# Reshaping an antibody interface against a DUF4325 protein

An arginine sits in a loop just past the end of a helix, offering a partner its positive charge, its long flexible stem and its backbone. It belongs to our target, a DUF4325 domain-containing protein from Pseudomonadota, and the binder facing it is an antibody Fv.

Target sequence: MSDVFLAKEFSRHPAGRYKKDGPYSGELFREKYLIPAVDHREAIVVHLDGARGYGSSFLEEAFGGLVRMYSKETVEKFILLDSRDDNLLQRIKSYMQNAKGSDTSPKTRWFGV

Starting Fv: VH: EVQLVQSGAEVKKPGASVKVSCKASGYNFTRHLLYWVRQAPGQGLEWIGEILPVTNQINFNEKFKSRATLTVDTSTSTAYLELSSLRSEDTAVYYCARPDYEDYWGQGTLVTVSS VL: DIQMTQSPSSLSASVGDRVTITCKASQNIKKNLAWFQQKPGKAPKGLIRSGSTLESGVPSRFSGSGSGTDFTLTISSLQPEDFATYYCQQYYTTPYTFGQGTKVEIK

Here is the predicted structure of the unmutated complex.
Amino acid sequence: MSDVFLAKEFSRHPAGRYKKDGPYSGELFREKYLIPAVDHREAIVVHLDGARGYGSSFLEEAFGGLVRMYSKETVEKFILLDSRDDNLLQRIKSYMQNAKGSDTSPKTRWFGV
Amino acid sequence: EVQLVQSGAEVKKPGASVKVSCKASGYNFTRHLLYWVRQAPGQGLEWIGEILPVTNQINFNEKFKSRATLTVDTSTSTAYLELSSLRSEDTAVYYCARPDYEDYWGQGTLVTVSS
Amino acid sequence: DIQMTQSPSSLSASVGDRVTITCKASQNIKKNLAWFQQKPGKAPKGLIRSGSTLESGVPSRFSGSGSGTDFTLTISSLQPEDFATYYCQQYYTTPYTFGQGTKVEIK
């Protein structure tokens, strides 16, 4: 799939970090839509408009979690973001920049990030 | 069916340039990463670089950066590798490849550099 | 650049043997490693990606394991069509790099 319309195809109410937190978590979004694009080395556009809002835990796990599995270089190559909300785009870029590489230890874990 | 069809063998003199083409079919050419890899006779594989057509993002092995050019023509779904200032050690089979679960490689293009 | 070192450089084996090839990365590449098979005069063929994920159409006797810096390709019961040269490749960061290759020969 070359384009992903998150509000339409996943949820208008994305929320939570992990799958155990609810049915529309950042972990689940990463697994269904982001990991396959990177693994196929195929660029996708993630369209973020239309959702009722994005929590920090959702965004950090979806996008920061992806950087923890691959590299920031790889993620930025294949995951292209589209939104009218520049502040949202900057939040996501910050989560990807600040994601700890292979180290997911509790000392680097941020609430809501 | 995914296919990558490369241009034919080339014989070049030292100092010349060569341009190898790779015509793609059967997939979304603009959204998919494409590699160039070479293999000198009896040697291993050497990654030259990559291009992602939709963003025109290009990355090179530093060894080739000053002499190599990667381009695409999206209207014909064709990728090109141009290598200039050829030397005898550039004699190799040059491959284009589309990495994926179903990894696809062109048939290879032999470039021979001899005086 | 990330160096990829394969071991052994070559081996001789019989049909039915279990064959193990290792690949060591000079730095942590997480699971961003692929294995390729190449027969003389042919383009390489992908076998394994993400360290352990079997590519489409690849026989189940091939398996990959490892993460970080140490990776293994195993052929559980060598078949006549498996005599080839095998390469690992990291795709964690550019420039992507191949190991030097392991030639598997018939004994």

Every structure here, and every gain, loss or tie, is a computational estimate rather than a measurement. Binder residues are labelled VH or VL and numbered sequentially along each chain. Each step modifies the current lead, initially the starting Fv, and only improvements carry forward.

## Step 1: VH H32N

VH H32, in CDR-H1, rests against target E42. With H32N included, the binder is predicted to underperform the current lead. Asparagine still touches E42, but VL R49 now lies near target R41. That pairing of positive charges may contribute to the decline.

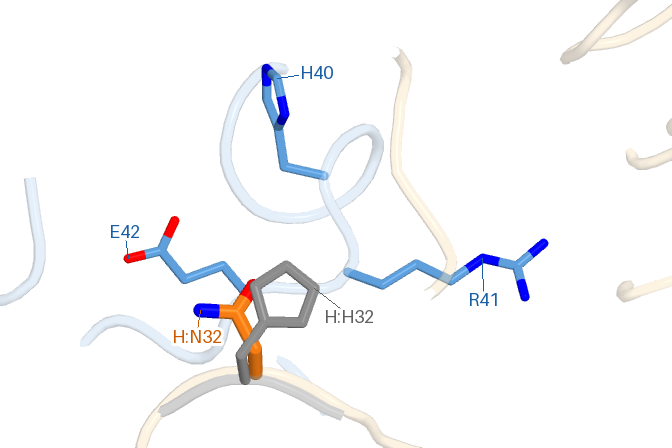
VH H32N beside target H40, R41 and E42, with the old side chain gray, the new one orange and the target's residues blue. Each close-up shows one of several predicted models, with close polar atoms joined by dashes; the text follows the consensus of the predictions, so the two can differ.

## Step 2: VH H32F

The same histidine beside target E42 becomes phenylalanine. Set against the current lead, the predicted affinity comes out behind. The new ring keeps the E42 contact, but VH D100 loses its hydrogen bond to target H40, so the cost may be indirect.

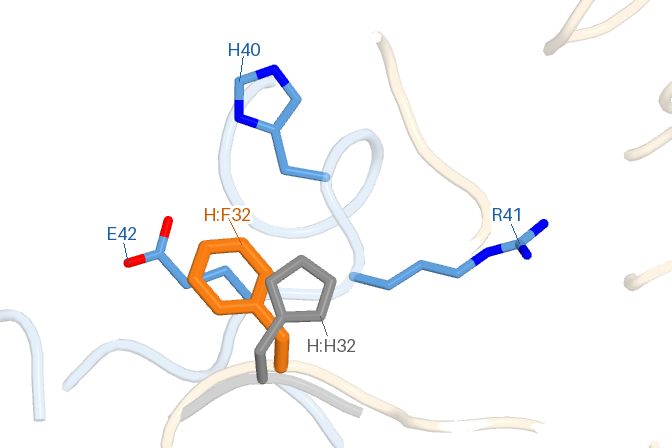
VH H32F with target H40, R41 and E42.

## Step 3: VH Q57V / VL T94H

VH Q57, in CDR-H2, lies against target K77. VL T94, in CDR-L3, nestles against target E73 and hydrogen-bonds to it through both backbone and side chain. With both replaced, the computed outcome is a steep decline, and no reliable binding arrangement emerges. Losing the threonine hydroxyl is a plausible cause, though the pair cannot be separated.

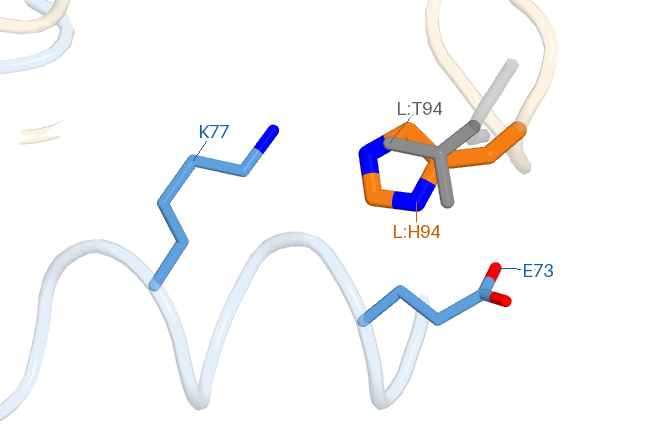
VL T94H with target E73 and K77.

## Step 4: VH N28V / VH L52Q

VH N28, in CDR-H1, only grazes target S2, while VH L52, in CDR-H2, sits against target A43 and K77. Once both replacements are introduced, the predicted interaction weakens sharply, leaving the complex uncertain. Glutamine puts a polar amide where leucine offered a nonpolar surface, but N28V could share the blame.

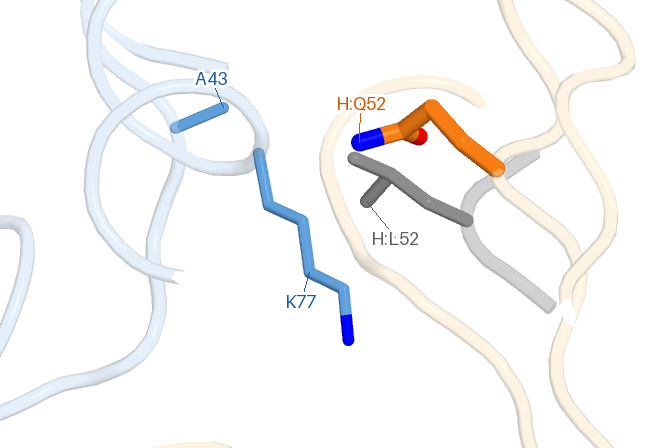
VH L52Q with target A43 and K77.

## Step 5: VH Y35W / VL T94D

VH Y35, in CDR-H1, brushes target R41, and VL T94 hydrogen-bonds to target E73. According to the modelling, this variant may well bind far less tightly than the current lead. It has no dependable docked structure. Aspartate could repel E73 and tryptophan could crowd R41, but neither effect is isolated.

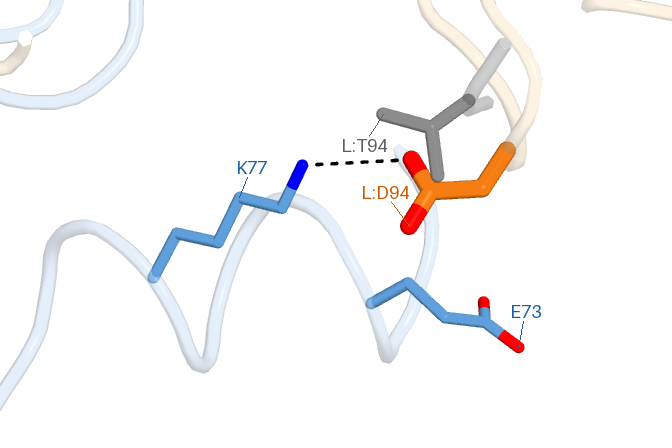
VL T94D with target E73 and K77.

## Step 6: VH P99I / VL N32D

VH P99, in CDR-H3, leans on target R41. VL N32, in CDR-L1, lightly touches target M69 and Y70. With both replacements included, the binder is expected to fall far short of the current lead, and its placement is unresolved. Removing proline may loosen CDR-H3, while aspartate gives up a side-chain hydrogen-bond donor and adds charge. Either could matter.

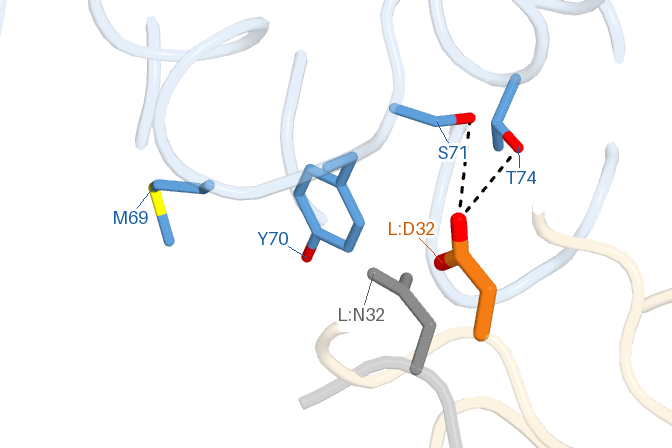
VL N32D with target M69, Y70, S71 and T74.

## Step 7: VH N59K / VL T94H

VH N59, in CDR-H2, skims target E73 and K77, and VL T94 holds that same glutamate. The variant's predicted affinity comes out far behind the current lead, with no convincing bound arrangement. Lysine might attract E73 but repel K77. T94H is shared with step 3, which casts suspicion on it without proving the case.

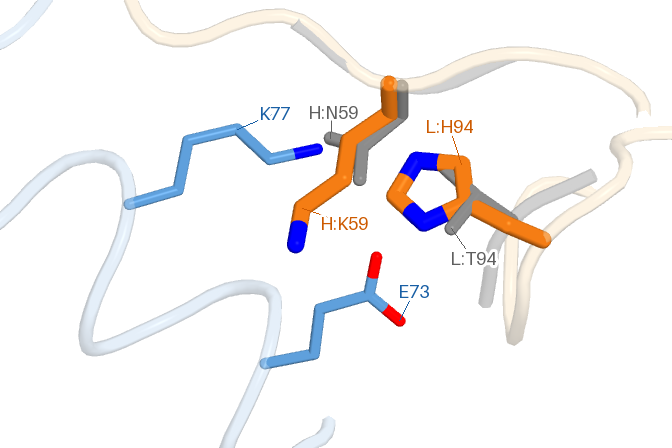
VL T94H and VH N59K, laid onto the earlier design's pose, with target E73 and K77.

## Step 8: VL Y91L

VL Y91, in CDR-L3, lies against target R41. Changing it to leucine produces a large decline in predicted binding, and the complex cannot be modelled reliably. Leucine has neither tyrosine's reach nor its polar tip, and may be a poor neighbor for the arginine.

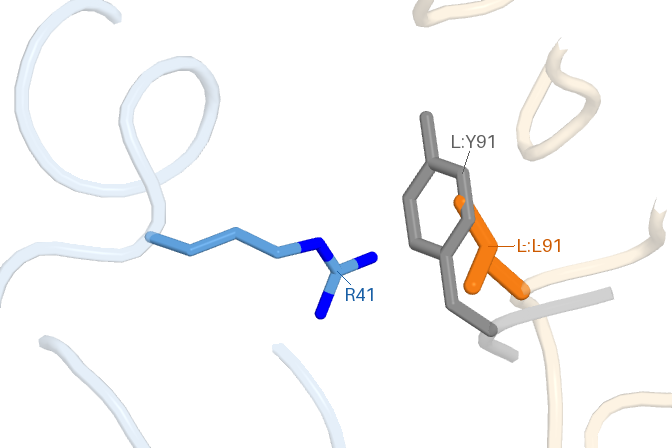
VL Y91L with target R41.

## Step 9: VL T94Y

Here VL T94, the hydrogen-bonding partner of target E73, is replaced alone. Once tyrosine is introduced, the computed interaction weakens greatly and no trustworthy pose remains. Tyrosine has a hydroxyl too, but carries it much farther from the backbone. Together with the histidine and aspartate variants, this suggests that E73 needs a compact donor close to the loop.

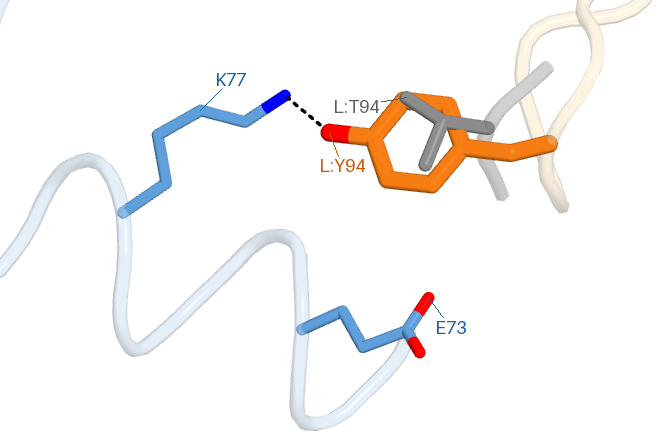
VL T94Y with target E73 and K77.

## Step 10: VH H32E / VL Y92S

VH H32 touches target E42. VL Y92, in CDR-L3, covers target Y70 and S71 while its backbone hydrogen-bonds to S71 and T74. The predictions indicate that this variant may well bind much less tightly than the current lead, and its position on the target is unclear. Glutamate could repel E42, and serine removes a broad aromatic surface, but their contributions cannot be told apart.

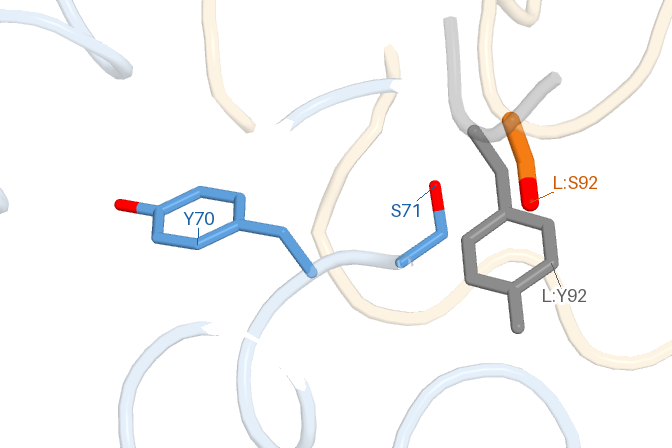
VL Y92S with target Y70 and S71.

## Step 11: VL K30L

VL K30, in CDR-L1, hydrogen-bonds to the backbone of target R68 and Y70 and lies against R68. With K30L included, the binder is predicted to outbind the current lead. Leucine gives up those bonds and settles on target M69. A nonpolar contact with methionine may be worth more than exposed hydrogen bonds, particularly ones that hold a lysine near an arginine. This variant becomes the current lead.

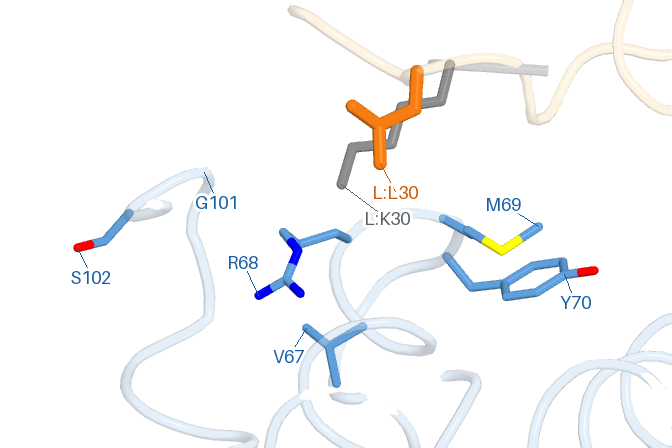
VL K30L with target V67, R68, M69, Y70, G101 and S102.

## Step 12: VH Y101V / VL Y91K

VH Y101, in CDR-H3, rests on target D39 and H40, and VL Y91 on target R41. Set against the current lead, the variant's predicted affinity comes out ahead, and both replacements are kept.

Valine preserves the D39 and H40 contacts with less bulk, whereas lysine only grazes target R41 and T74. Elsewhere, VH L52 gains contact with target F78, VH Q57 leaves target K77, and VL N32 no longer presses on target Y70. The interface may have resettled, but neither replacement can claim the credit. The contacts do not explain why lysine is accepted here when leucine, in step 8, was not.

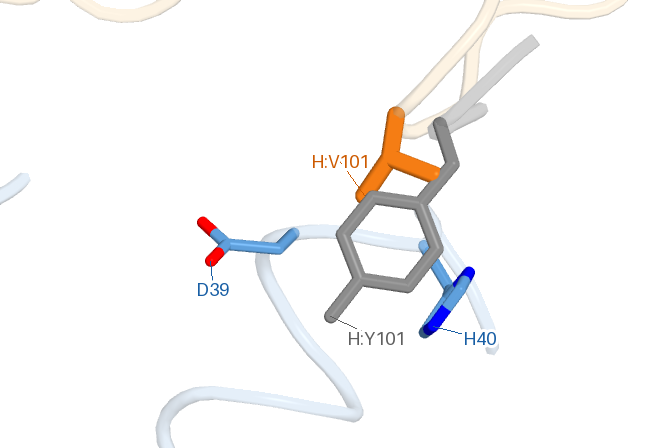
VH Y101V with target D39 and H40.

## Step 13: VH L33F

VH L33, in CDR-H1, fits against target R41 and F78 and makes a backbone-to-backbone hydrogen bond with R41. The change to phenylalanine brings a large decline in computed binding.

The ring touches target K77 and F78, but the R41 interactions vanish, as do the contact of VH L52 with F78 and the bond from VH D100 to target H40. VL L30 gains target Y70, and VH E50 is no longer near the like-charged target E73, yet these do not compensate. The extra bulk probably shifts CDR-H1 out of register.

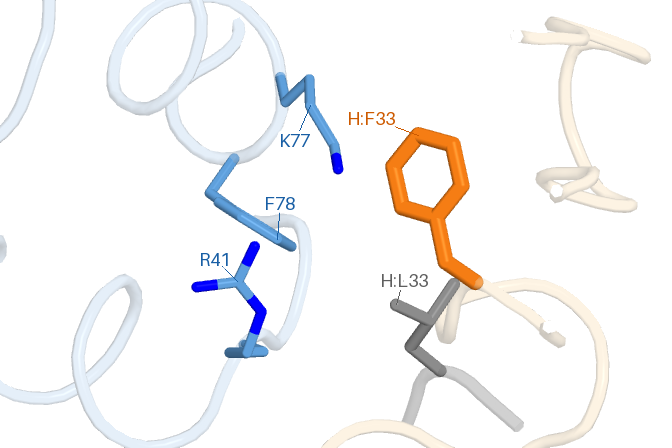
VH L33F with target R41, K77 and F78.

## Step 14: VH E50Y

VH E50, in CDR-H2, forms a salt bridge with target K77 but also sits near the negatively charged target E73. Once tyrosine is introduced, the predicted interaction weakens severely, with no credible complex to inspect. Losing the salt bridge, perhaps along with crowding by the ring, seems to outweigh any relief from repulsion.

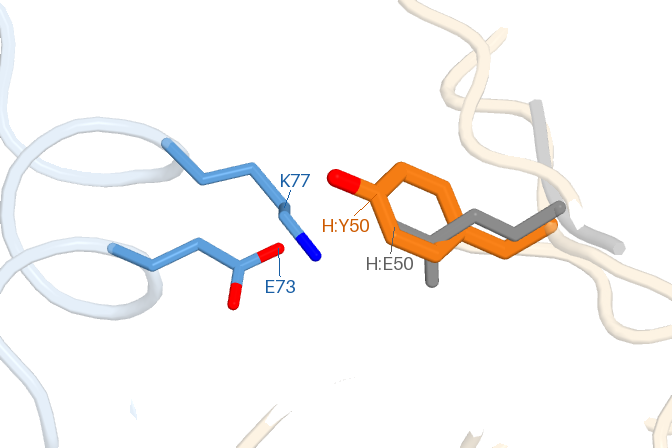
VH E50Y, laid onto the earlier design's pose, with target E73 and K77.

## Step 15: VH D100G

VH D100, in CDR-H3, touches target H40 and hydrogen-bonds to it. Taken alone, D100G may well give tighter predicted binding than the current lead, and it is carried forward.

Glycine makes only glancing contact with target D39, H40 and R41, but neighboring VH V101 gains a backbone-to-backbone hydrogen bond with D39. VH L52 also picks up contact with target K77, while VH R31 loses its contact and salt bridge with target E42. Glycine's flexibility, and the removal of a negative charge near D39, probably let the loop approach more favorably.

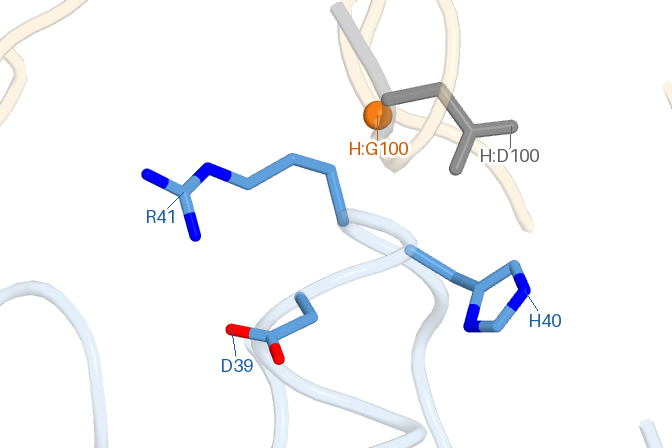
VH D100G with target D39, H40 and R41.

## Step 16: VH V101M

VH V101 rests on target D39 and H40, its backbone bonded to that of D39. With V101M included, the binder is expected to track the current lead closely. Methionine keeps these interactions and also reaches target P36. The added contact may be offset by the cost of ordering a flexible side chain. Valine stays.

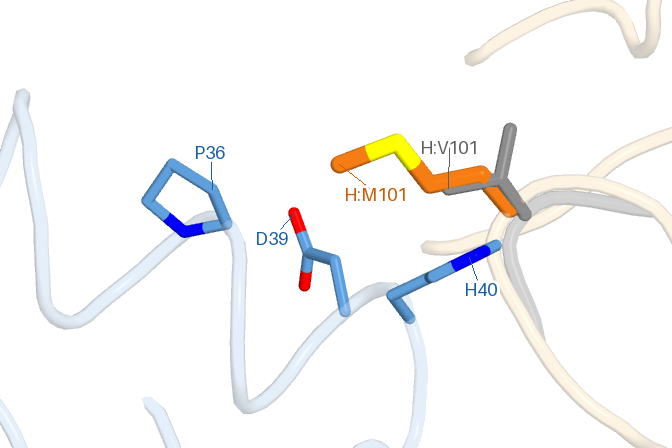
VH V101M with target P36, D39 and H40.

## Step 17: VH L52K

VH L52 now lies against target K77 and F78. With lysine in its place, predicted affinity comes out far behind the current lead, and the binding arrangement is uncertain. A positive charge beside K77 and the nonpolar F78 is probably unwelcome. As with the glutamine in step 4, the result is consistent with a preference for a hydrophobic side chain.

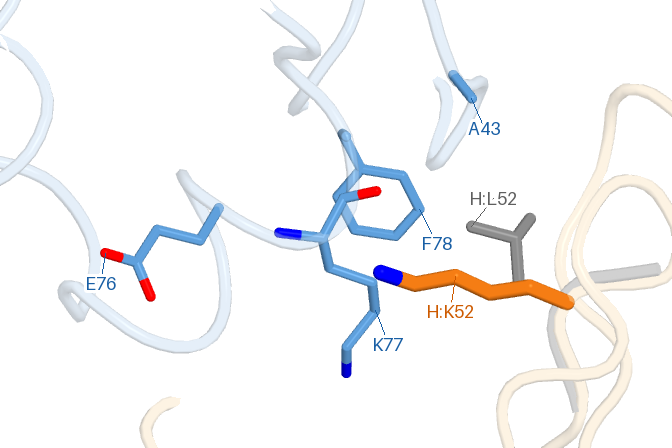
VH L52K, laid onto the earlier design's pose, with target A43, E76, K77 and F78.

## Step 18: VH H32F

VH H32, still against target E42, again becomes phenylalanine. The computed outcome is essentially no change, so histidine stays. The ring touches target H40 as well as E42, while VH L52 gains target A43 and VL N32 gains target Y70. In step 2 this replacement cost VH D100 its hydrogen bond. With glycine now at that position, there is no such bond to lose, which may explain the different result.

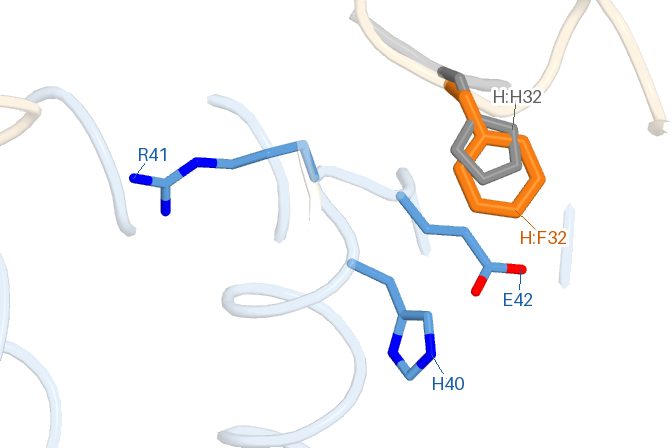
VH H32F with target H40, R41 and E42.

## The resulting design

The best design is the lead from step 15, combining VH D100G / Y101V with VL K30L / Y91K. It is predicted to bind far better than the starting Fv, with a confidently modelled interface.

Final Fv: VH: EVQLVQSGAEVKKPGASVKVSCKASGYNFTRHLLYWVRQAPGQGLEWIGEILPVTNQINFNEKFKSRATLTVDTSTSTAYLELSSLRSEDTAVYYCARPGVEDYWGQGTLVTVSS VL: DIQMTQSPSSLSASVGDRVTITCKASQNILKNLAWFQQKPGKAPKGLIRSGSTLESGVPSRFSGSGSGTDFTLTISSLQPEDFATYYCQQKYTTPYTFGQGTKVEIK

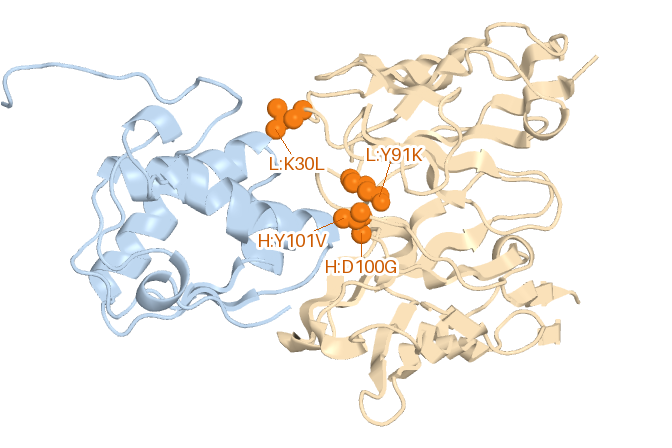
The whole final complex, with the target pale blue, the binder pale orange and the side chains that differ from the start as orange spheres.

## What this target wants

Along target D39 to A43, the predictions favor backbone pairing: VH V101 with D39, VH L33 with R41 and VH R31 with A43. Glycine suits VH position 100, and valine or methionine serves at 101. VH P99 rests on R41, while the framework residue VL R49 forms a salt bridge with D39.

On the helix bearing target E73, K77 and F78, they favor closely matched partners. E73 takes hydrogen bonds from the compact VL T93 and T94. K77 pairs with the acidic VH E50 and hydrogen-bonds to VL Y96. F78 suits the leucines at VH 33 and 52.

Around target M69 to S71, the favored design places a hydrophobic leucine at VL 30, keeps the aromatic VL Y92, and uses VL N32 to hydrogen-bond to the M69 backbone.

The predictions argue against aromatic bulk at VH 33, VH 50 or VL 94, a positive charge at VH 52, and leucine at VL 91. They also caution against judging by contacts alone: added contacts can leave predicted binding unchanged, and giving up a side-chain hydrogen bond can improve it.